The starting design was a 115-residue nanobody that sat against helices and an adjoining loop of its target, a bacterial DUF2513 domain-containing protein. All structures and binding outcomes here were computational estimates, and none was measured.

Target sequence: MKLNPDCIRDILLYIESKTDSQIDCVDFEDLVNELNLYDENTLHYHVNQLLNFELVHNVEYSEDKPDYICDLSPLGHKFLADIRSDNIWNHTKSVAAKVGSVSLDALIQISTGVLTQIINKQLGY

Starting design: QLQLVESGGGLVQAGGSMRLSCAASRNIEGISVGWHRQAPGKQRELVAKIGNQRINYADSVKGRFTISRDNTKNTVYLQMNSLKVEDTAVYYCAAFVVREGEDYWGQGTQVTVSS

Co-folded model of the target and the binder:
């Protein structure tokens, strides 16, 4: 399945909104019901991508399906903070399309570069 | 901000039908919208939810209730058929807008089913 970058950001936003100091996991069934823009198979694939690239602390599985998705890792929080802005996110997706790679690893690296370029421009470099 | 306004509630005899409307203040395409209800002394429960990909119903209303949407009118409907006394509740329209991180709720509309 091709990675859908907006699905990645939407799942990260969902996890952030549903977790706190007492609640450190979300139910996959609740994710599927709340993110009804995407089918279950699409959400399953993208949850696996989040775990594989360590953007979440853990995913608990039952019968090869996600059951619980645990809170954003420090890397997940950092990535989400960088891409929360539509300006940065749209630029990141545009750069990814131009280089022909829309892997999650590429999105993470490109978003860091986009942010660095904006910061350097603000500092006068 | 998203404002949700319910209408269509009232008194109906058991076995009757009623349609609820939820008018949104802006475009709801891509937003999952649901109906919840709260009967006296009970917890609020999901009744039905509609998104672009899926419609979900509570088991207690399957086959009797139908949720639909008209994106050109920014409105979600709940058609309630074969109403029972146990369907008596305040019905709320709700949406969680993931990209804003915000829950939006309507004020609720009373549905009373008399025997």

Numbering ran sequentially along each chain, not by an antibody scheme. In the binder's CDR2 loop, Lys49 formed a salt bridge with target Glu34, while Asn52, Gln53 and Arg54 lay along the target's Val32 to Tyr38 stretch. In CDR3, Phe96 and Val98 rested on the target helix bearing Tyr14, and Arg99 paired with target Asp10, close to the like charge of target Arg9. Each variant was built from and compared with the parent sequence, meaning the best design at that point.

The first variant had tyrosine in place of Phe96, which lay against target Tyr14 and Lys18. Given this mutation, predicted binding dropped. No reliable pose emerged, so poor accommodation of the added hydroxyl was only a guess.

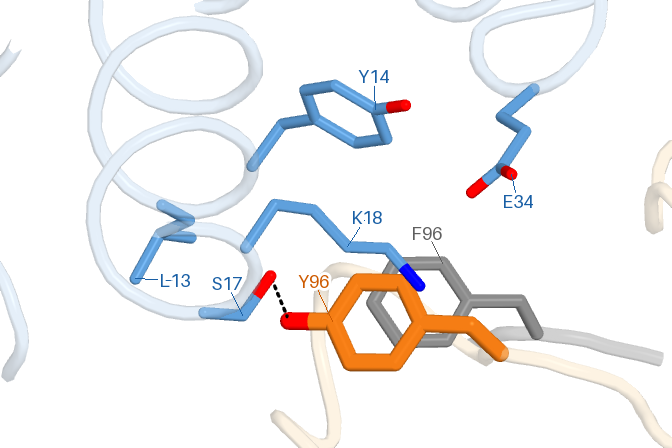
Tyrosine (orange) in place of binder Phe96 (gray), with target residues including Tyr14, Ser17 and Lys18 in blue. Each close-up shows one of several predicted models, with close polar atoms joined by dashes; the text follows the consensus of the predictions, so the two can differ.

Next came glutamine in place of Ser32, a CDR1 residue that grazed target Asn33, Glu34 and Asn36. Put simply, the binder was predicted to stick less tightly. Its placement was uncertain, but the longer side chain may have lacked room.

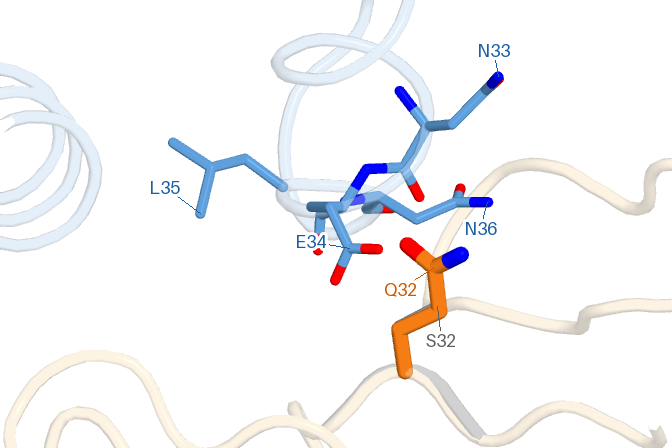
Glutamine in place of Ser32, overlaid on the parent pose near target Asn33, Glu34 and Asn36.

Alanine in place of Gly51 added a methyl group where the binder just brushed target Asn36. The modelled association was disfavored relative to the parent sequence. The contacts could not be established; glycine's small size or backbone freedom may have mattered.

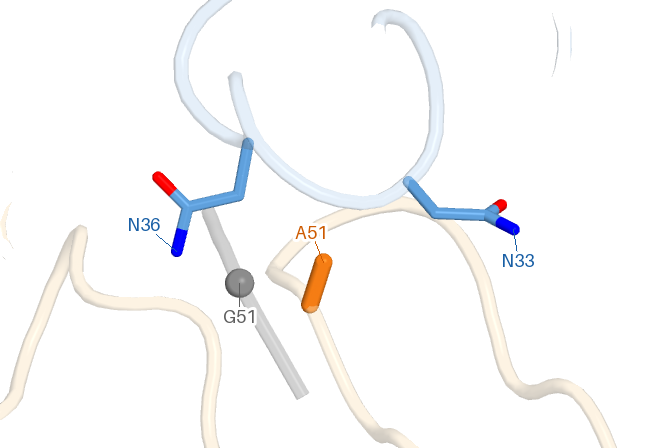
Alanine in place of Gly51, near target Asn33 and Asn36.

One variant combined histidine in place of Asn52, which touched target Leu37, with tryptophan in place of Asp103, which had no steady partner. The pair was predicted to be detrimental to binding. No dependable structure resulted, and neither bulky ring could be blamed individually.

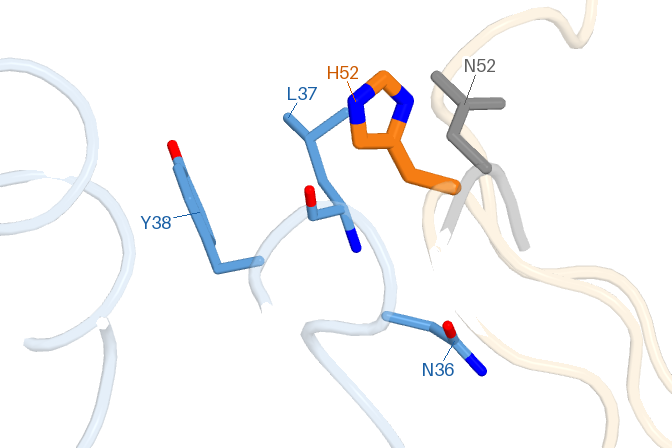
Histidine in place of Asn52, overlaid on the parent pose near target Asn36, Leu37 and Tyr38.

Histidine went in place of Arg54, which leaned on target Val32, hydrogen-bonded to that residue's backbone and used its own backbone to bond with target Asn36. The computed interaction was undermined. The pose was unresolved, though histidine plausibly lacked the reach for arginine's side-chain bond.

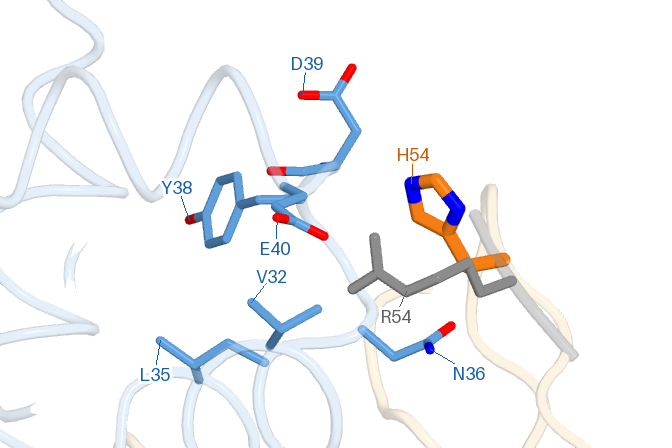
Histidine in place of Arg54, near target Val32, Asn36 and Tyr38.

Lysine in place of Gln53 came with isoleucine in place of Val98. The glutamine had touched target Asn36 and Tyr38, bonding to the former backbone to backbone, and the valine had nestled among target Asp10, Leu13, Tyr14 and Leu35. Together the mutations weakened predicted binding. There was no trustworthy pose, and this variant alone could not separate their effects.

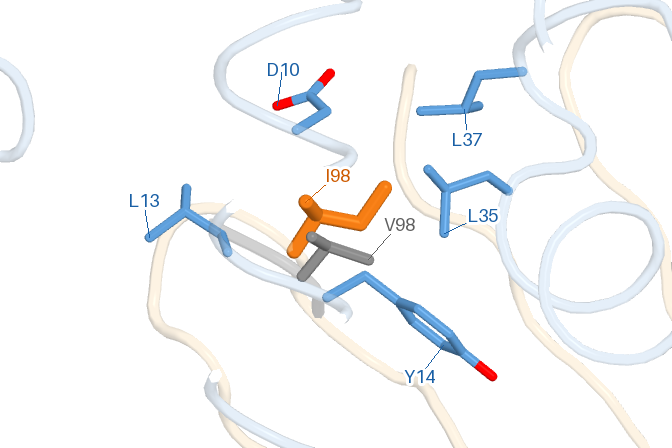
Isoleucine in place of Val98, near target Leu13, Tyr14 and Leu35.

Proline was tried in place of Asn52, the neighbor of target Leu37. Predicted binding rose, and this variant became the parent sequence. Pro52 rested on both Asn36 and Leu37 of the target, and binder Gln53 gained a hydrogen bond to that leucine's backbone. The ring probably offered nonpolar surface while holding CDR2 in a suitable shape.

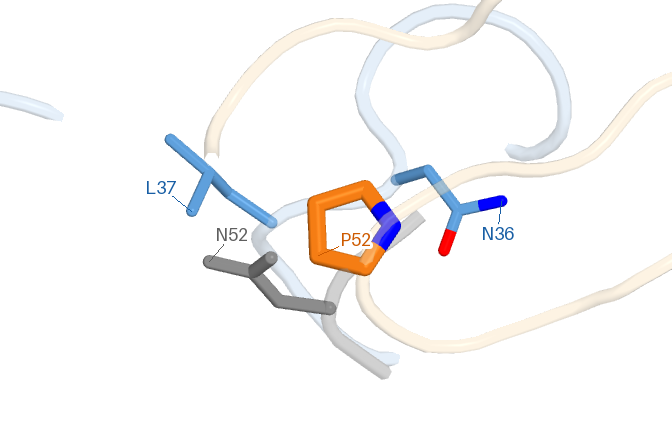
Proline in place of Asn52, beside target Asn36 and Leu37.

Glutamine in place of Gly30 and lysine in place of Ser32 altered two light contacts, the first with target Leu37 and the second with target Asn33, Glu34 and Asn36. This binder was expected to stick far less tightly. It could not be placed reliably. Crowding at position 32 would fit the earlier glutamine result there, but neither mutation was isolated.

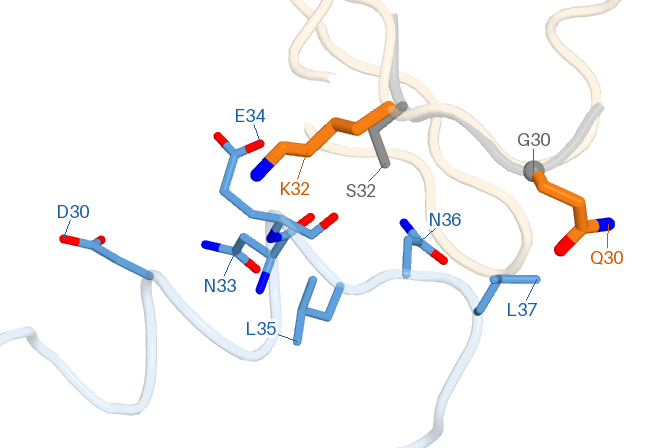
Glutamine in place of Gly30 and lysine in place of Ser32, overlaid on the parent pose near target Asn33 through Leu37.

Methionine went in place of Phe96, which now contacted target Tyr14, Ser17, Lys18 and Glu34. The computed association was strongly disfavored relative to the parent sequence. No clear pose was found; a flexible chain presumably substituted poorly for a broad, rigid ring.

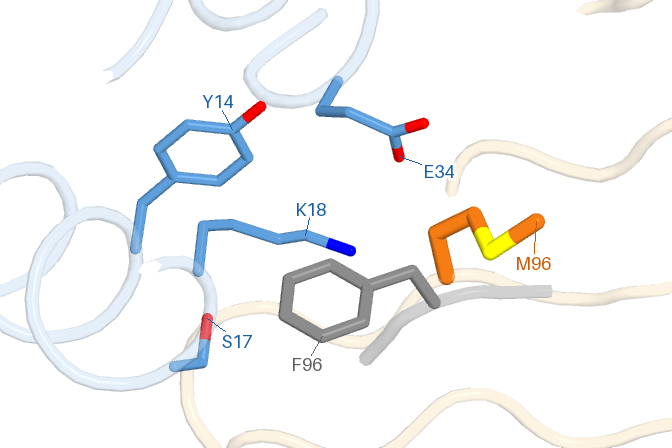
Methionine in place of Phe96, overlaid on the parent pose near target Tyr14, Ser17, Lys18 and Glu34.

Glutamate in place of Gly30 added a side chain where the binder only skimmed target Leu37. It was predicted to be highly beneficial for binding and was carried forward alongside Pro52. Glu30 now lay against that leucine, probably through its methylene groups, and losing glycine may have steadied CDR1. No salt bridge appeared, and the contacts did not fully explain so large a gain.

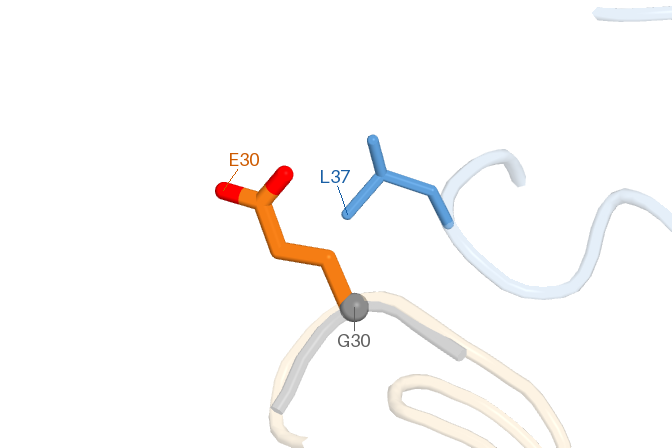
Glutamate in place of Gly30, beside target Leu37.

Valine in place of Glu30 was paired with tyrosine in place of Gly51, changing the contact with target Leu37 and the faint one with target Asn36. The modelled interaction was severely undermined. With no credible pose, the cause could have been the lost glutamate, the bulky tyrosine or both.

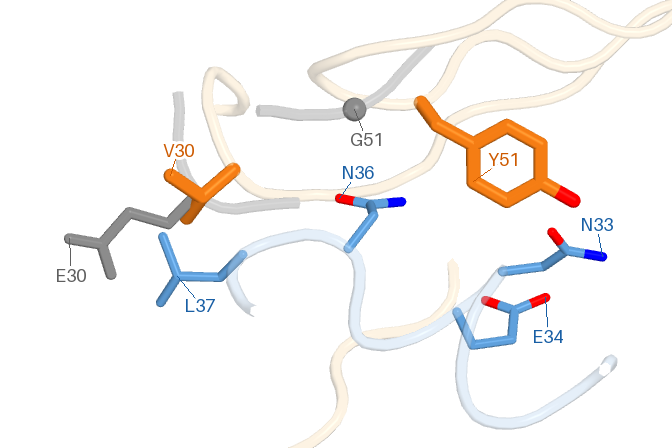
Valine in place of Glu30 and tyrosine in place of Gly51, near target Asn36 and Leu37.

Threonine was then tested in place of Gly51, at the edge of target Asn36. It greatly weakened predicted binding. The geometry was uncertain, but a branched side chain would plausibly worsen any crowding or backbone strain caused by alanine.

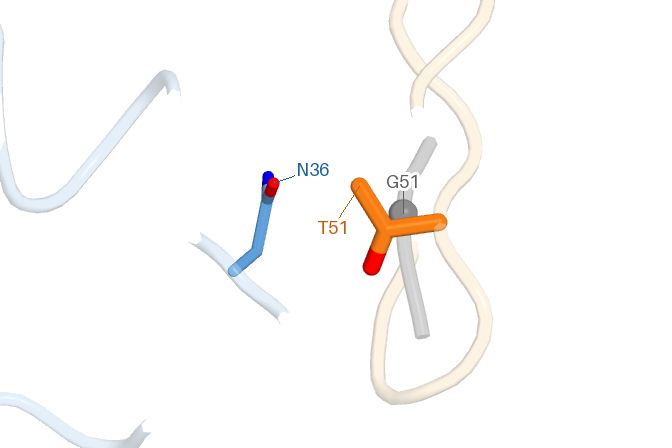
Threonine in place of Gly51, near target Asn36.

Methionine went in place of Arg54, which by now hydrogen-bonded to the backbones of target Val32 and Tyr38 while also holding target Asn36. Predicted binding dropped sharply. Although no pose was dependable, methionine's inability to donate side-chain hydrogen bonds offered a likely reason.

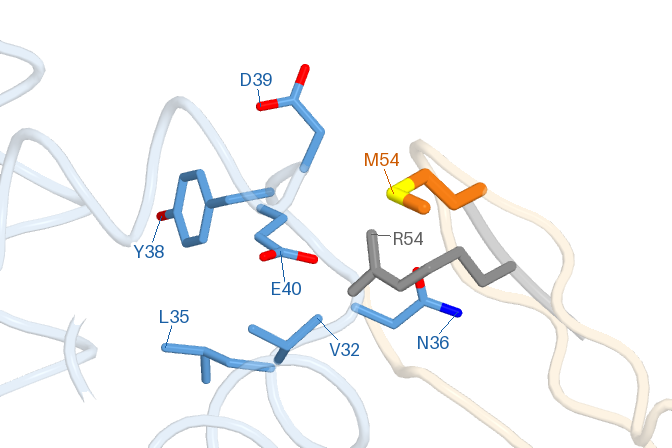
Methionine in place of Arg54, near target Val32, Asn36 and Tyr38.

Isoleucine in place of Arg54 put a branched hydrocarbon at the same backbone contacts. The binder was predicted to stick much less tightly. Its position was again unsettled, but the replacements together suggested a need for arginine's long, positively charged hydrogen-bond donor beside this acidic stretch of the target.

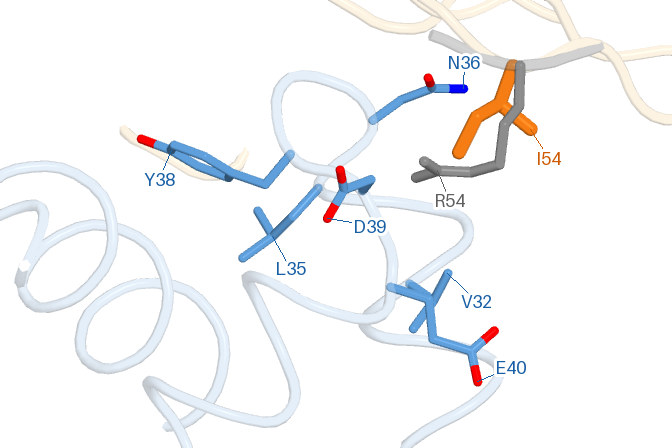
Isoleucine in place of Arg54, overlaid on the parent pose near target Val32, Asn36 and Tyr38.

Leucine in place of Gly51 revisited the glancing contact with target Asn36. The predicted association was heavily disfavored relative to the parent sequence. No contacts could be assigned, yet small, polar and hydrophobic replacements had all fared worse, implying a need for glycine itself.

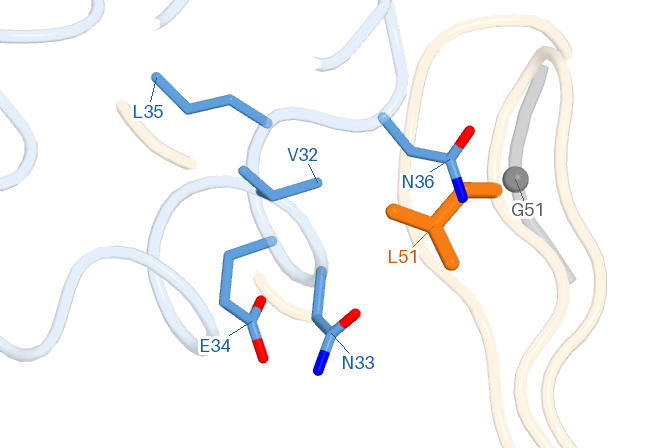
Leucine in place of Gly51, overlaid on the parent pose near target Val32 through Asn36.

Isoleucine in place of Val98, now on its own, added a carbon among target Asp10, Leu13, Tyr14 and Leu35. It was computed to be detrimental to binding. Ile98 lost target Tyr14, and binder Arg54 and Arg99 lost their packing against target Val32 and Asp10, respectively. Binder Asn56 gained a hydrogen bond to target Asn33, and binder Asp103 a salt bridge to target Lys18, but these evidently did not compensate. The extra bulk probably shifted a snug fit.

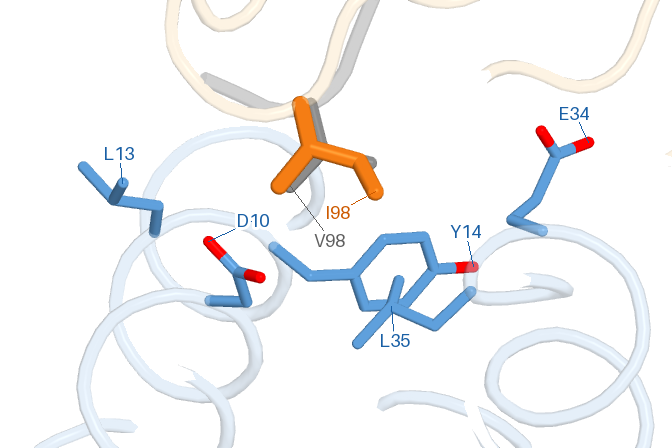
Isoleucine in place of Val98, near target Asp10, Leu13, Tyr14 and Leu35.

Leucine in place of Ile31, which had no steady target contact, accompanied lysine in place of Gln53, which touched and hydrogen-bonded to target Asn36 and Leu37. The modelled interaction was reinforced, and both mutations entered the parent sequence.

Lys53 kept the backbone bonds to target Asn36, gave up the bond to target Leu37 and stretched along target Leu37, Tyr38 and Asp39. Binder Ser32 gained a hydrogen bond to the backbone of target Asn33 and contact with target Glu34. Binder Asp103 formed a salt bridge with target Lys18, while binder Arg99 lost packing against target Asp10 but kept their salt bridge. Lysine's charge may have suited the acidic surroundings. It had also appeared in an earlier losing pair, however, and Leu31 could have repositioned CDR1, so neither earned sole credit.

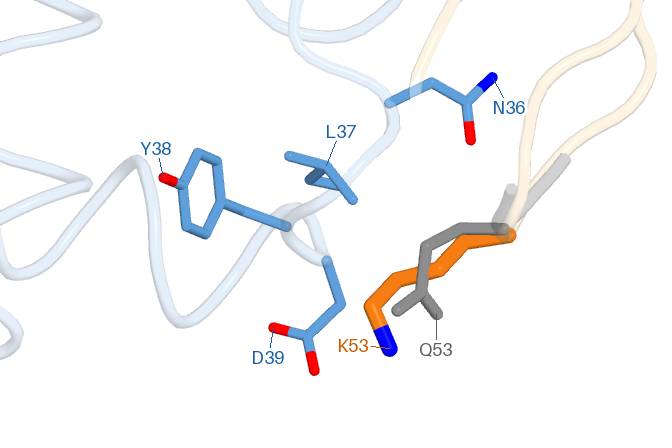
Lysine in place of Gln53, beside target Asn36 through Asp39.

Tyrosine in place of Phe96 was tried again in this background, where the ring touched target Tyr14, Ser17, Lys18 and Glu34. It weakened predicted binding. Tyr96 retained those contacts and added a hydrogen bond to target Ser17, so the contacts did not explain the loss. Stripping water from the hydroxyl may have cost more than the bond returned.

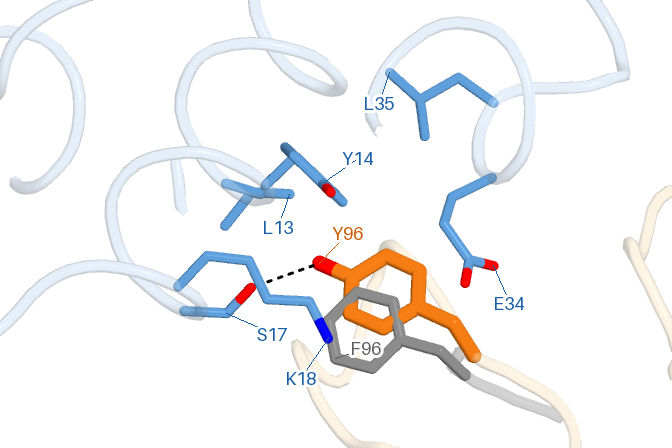
Tyrosine in place of Phe96, near target Tyr14, Ser17, Lys18 and Glu34.

Isoleucine went in place of Asn56, which scarcely reached target Asn33. Predicted binding stayed about level, and the parent sequence was retained. Ile56 settled against target Asn33 and binder Lys53 against target Asn36, but the lysine lost target Asp39 and binder Phe96 lost target Glu34. The gains and losses apparently cancelled.

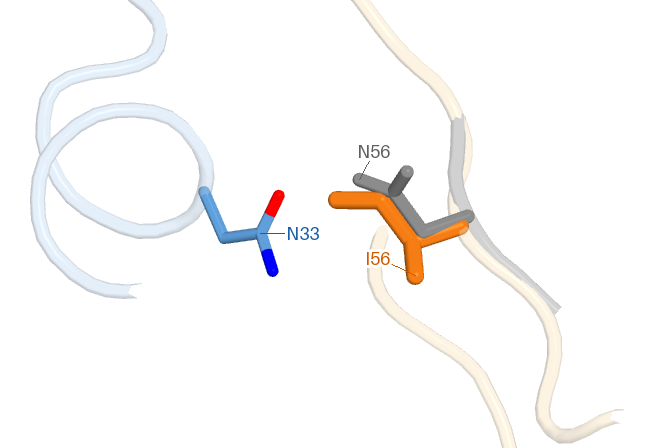
Isoleucine in place of Asn56, beside target Asn33.

The best design overall carried glutamate in place of Gly30, leucine in place of Ile31, proline in place of Asn52 and lysine in place of Gln53. Its interface was modelled with confidence, and its predicted binding was far better than that of the starting design.

Final design: QLQLVESGGGLVQAGGSMRLSCAASRNIEELSVGWHRQAPGKQRELVAKIGPKRINYADSVKGRFTISRDNTKNTVYLQMNSLKVEDTAVYYCAAFVVREGEDYWGQGTQVTVSS

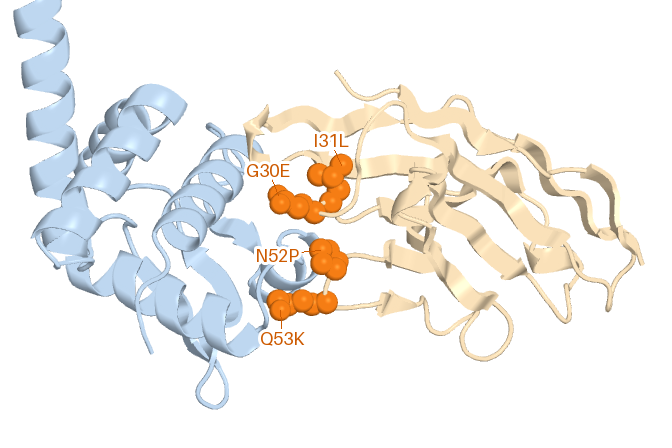
The whole final complex, with the target pale blue, the binder pale orange and the side chains that differ from the start as orange spheres.

For this target, the predictions favored a binder that gripped the Val32 to Asp39 stretch through hydrogen bonds to its backbone and close packing around Leu37. On the binder, that meant glutamate at 30, a rigid proline at 52 and arginine at 54, which in the final model bonded to the backbones of target Val32, Leu35 and Tyr38. Lysine at 53 was favored together with leucine at 31. Against the target's Tyr14 helix, the preferred residues were an unsubstituted phenyl ring at 96 and a compact valine at 98. Salt bridges from binder Lys49, Arg99 and Asp103 to target Glu34, Asp10 and Lys18, respectively, completed the interface, although none was tested in isolation.

The predictions argued against adding a side chain at binder Gly51, lengthening Ser32, giving up Arg54, enlarging Val98, or exchanging Phe96 for tyrosine or methionine. An added contact was not enough by itself, since new ones at positions 56 and 96 brought no predicted gain.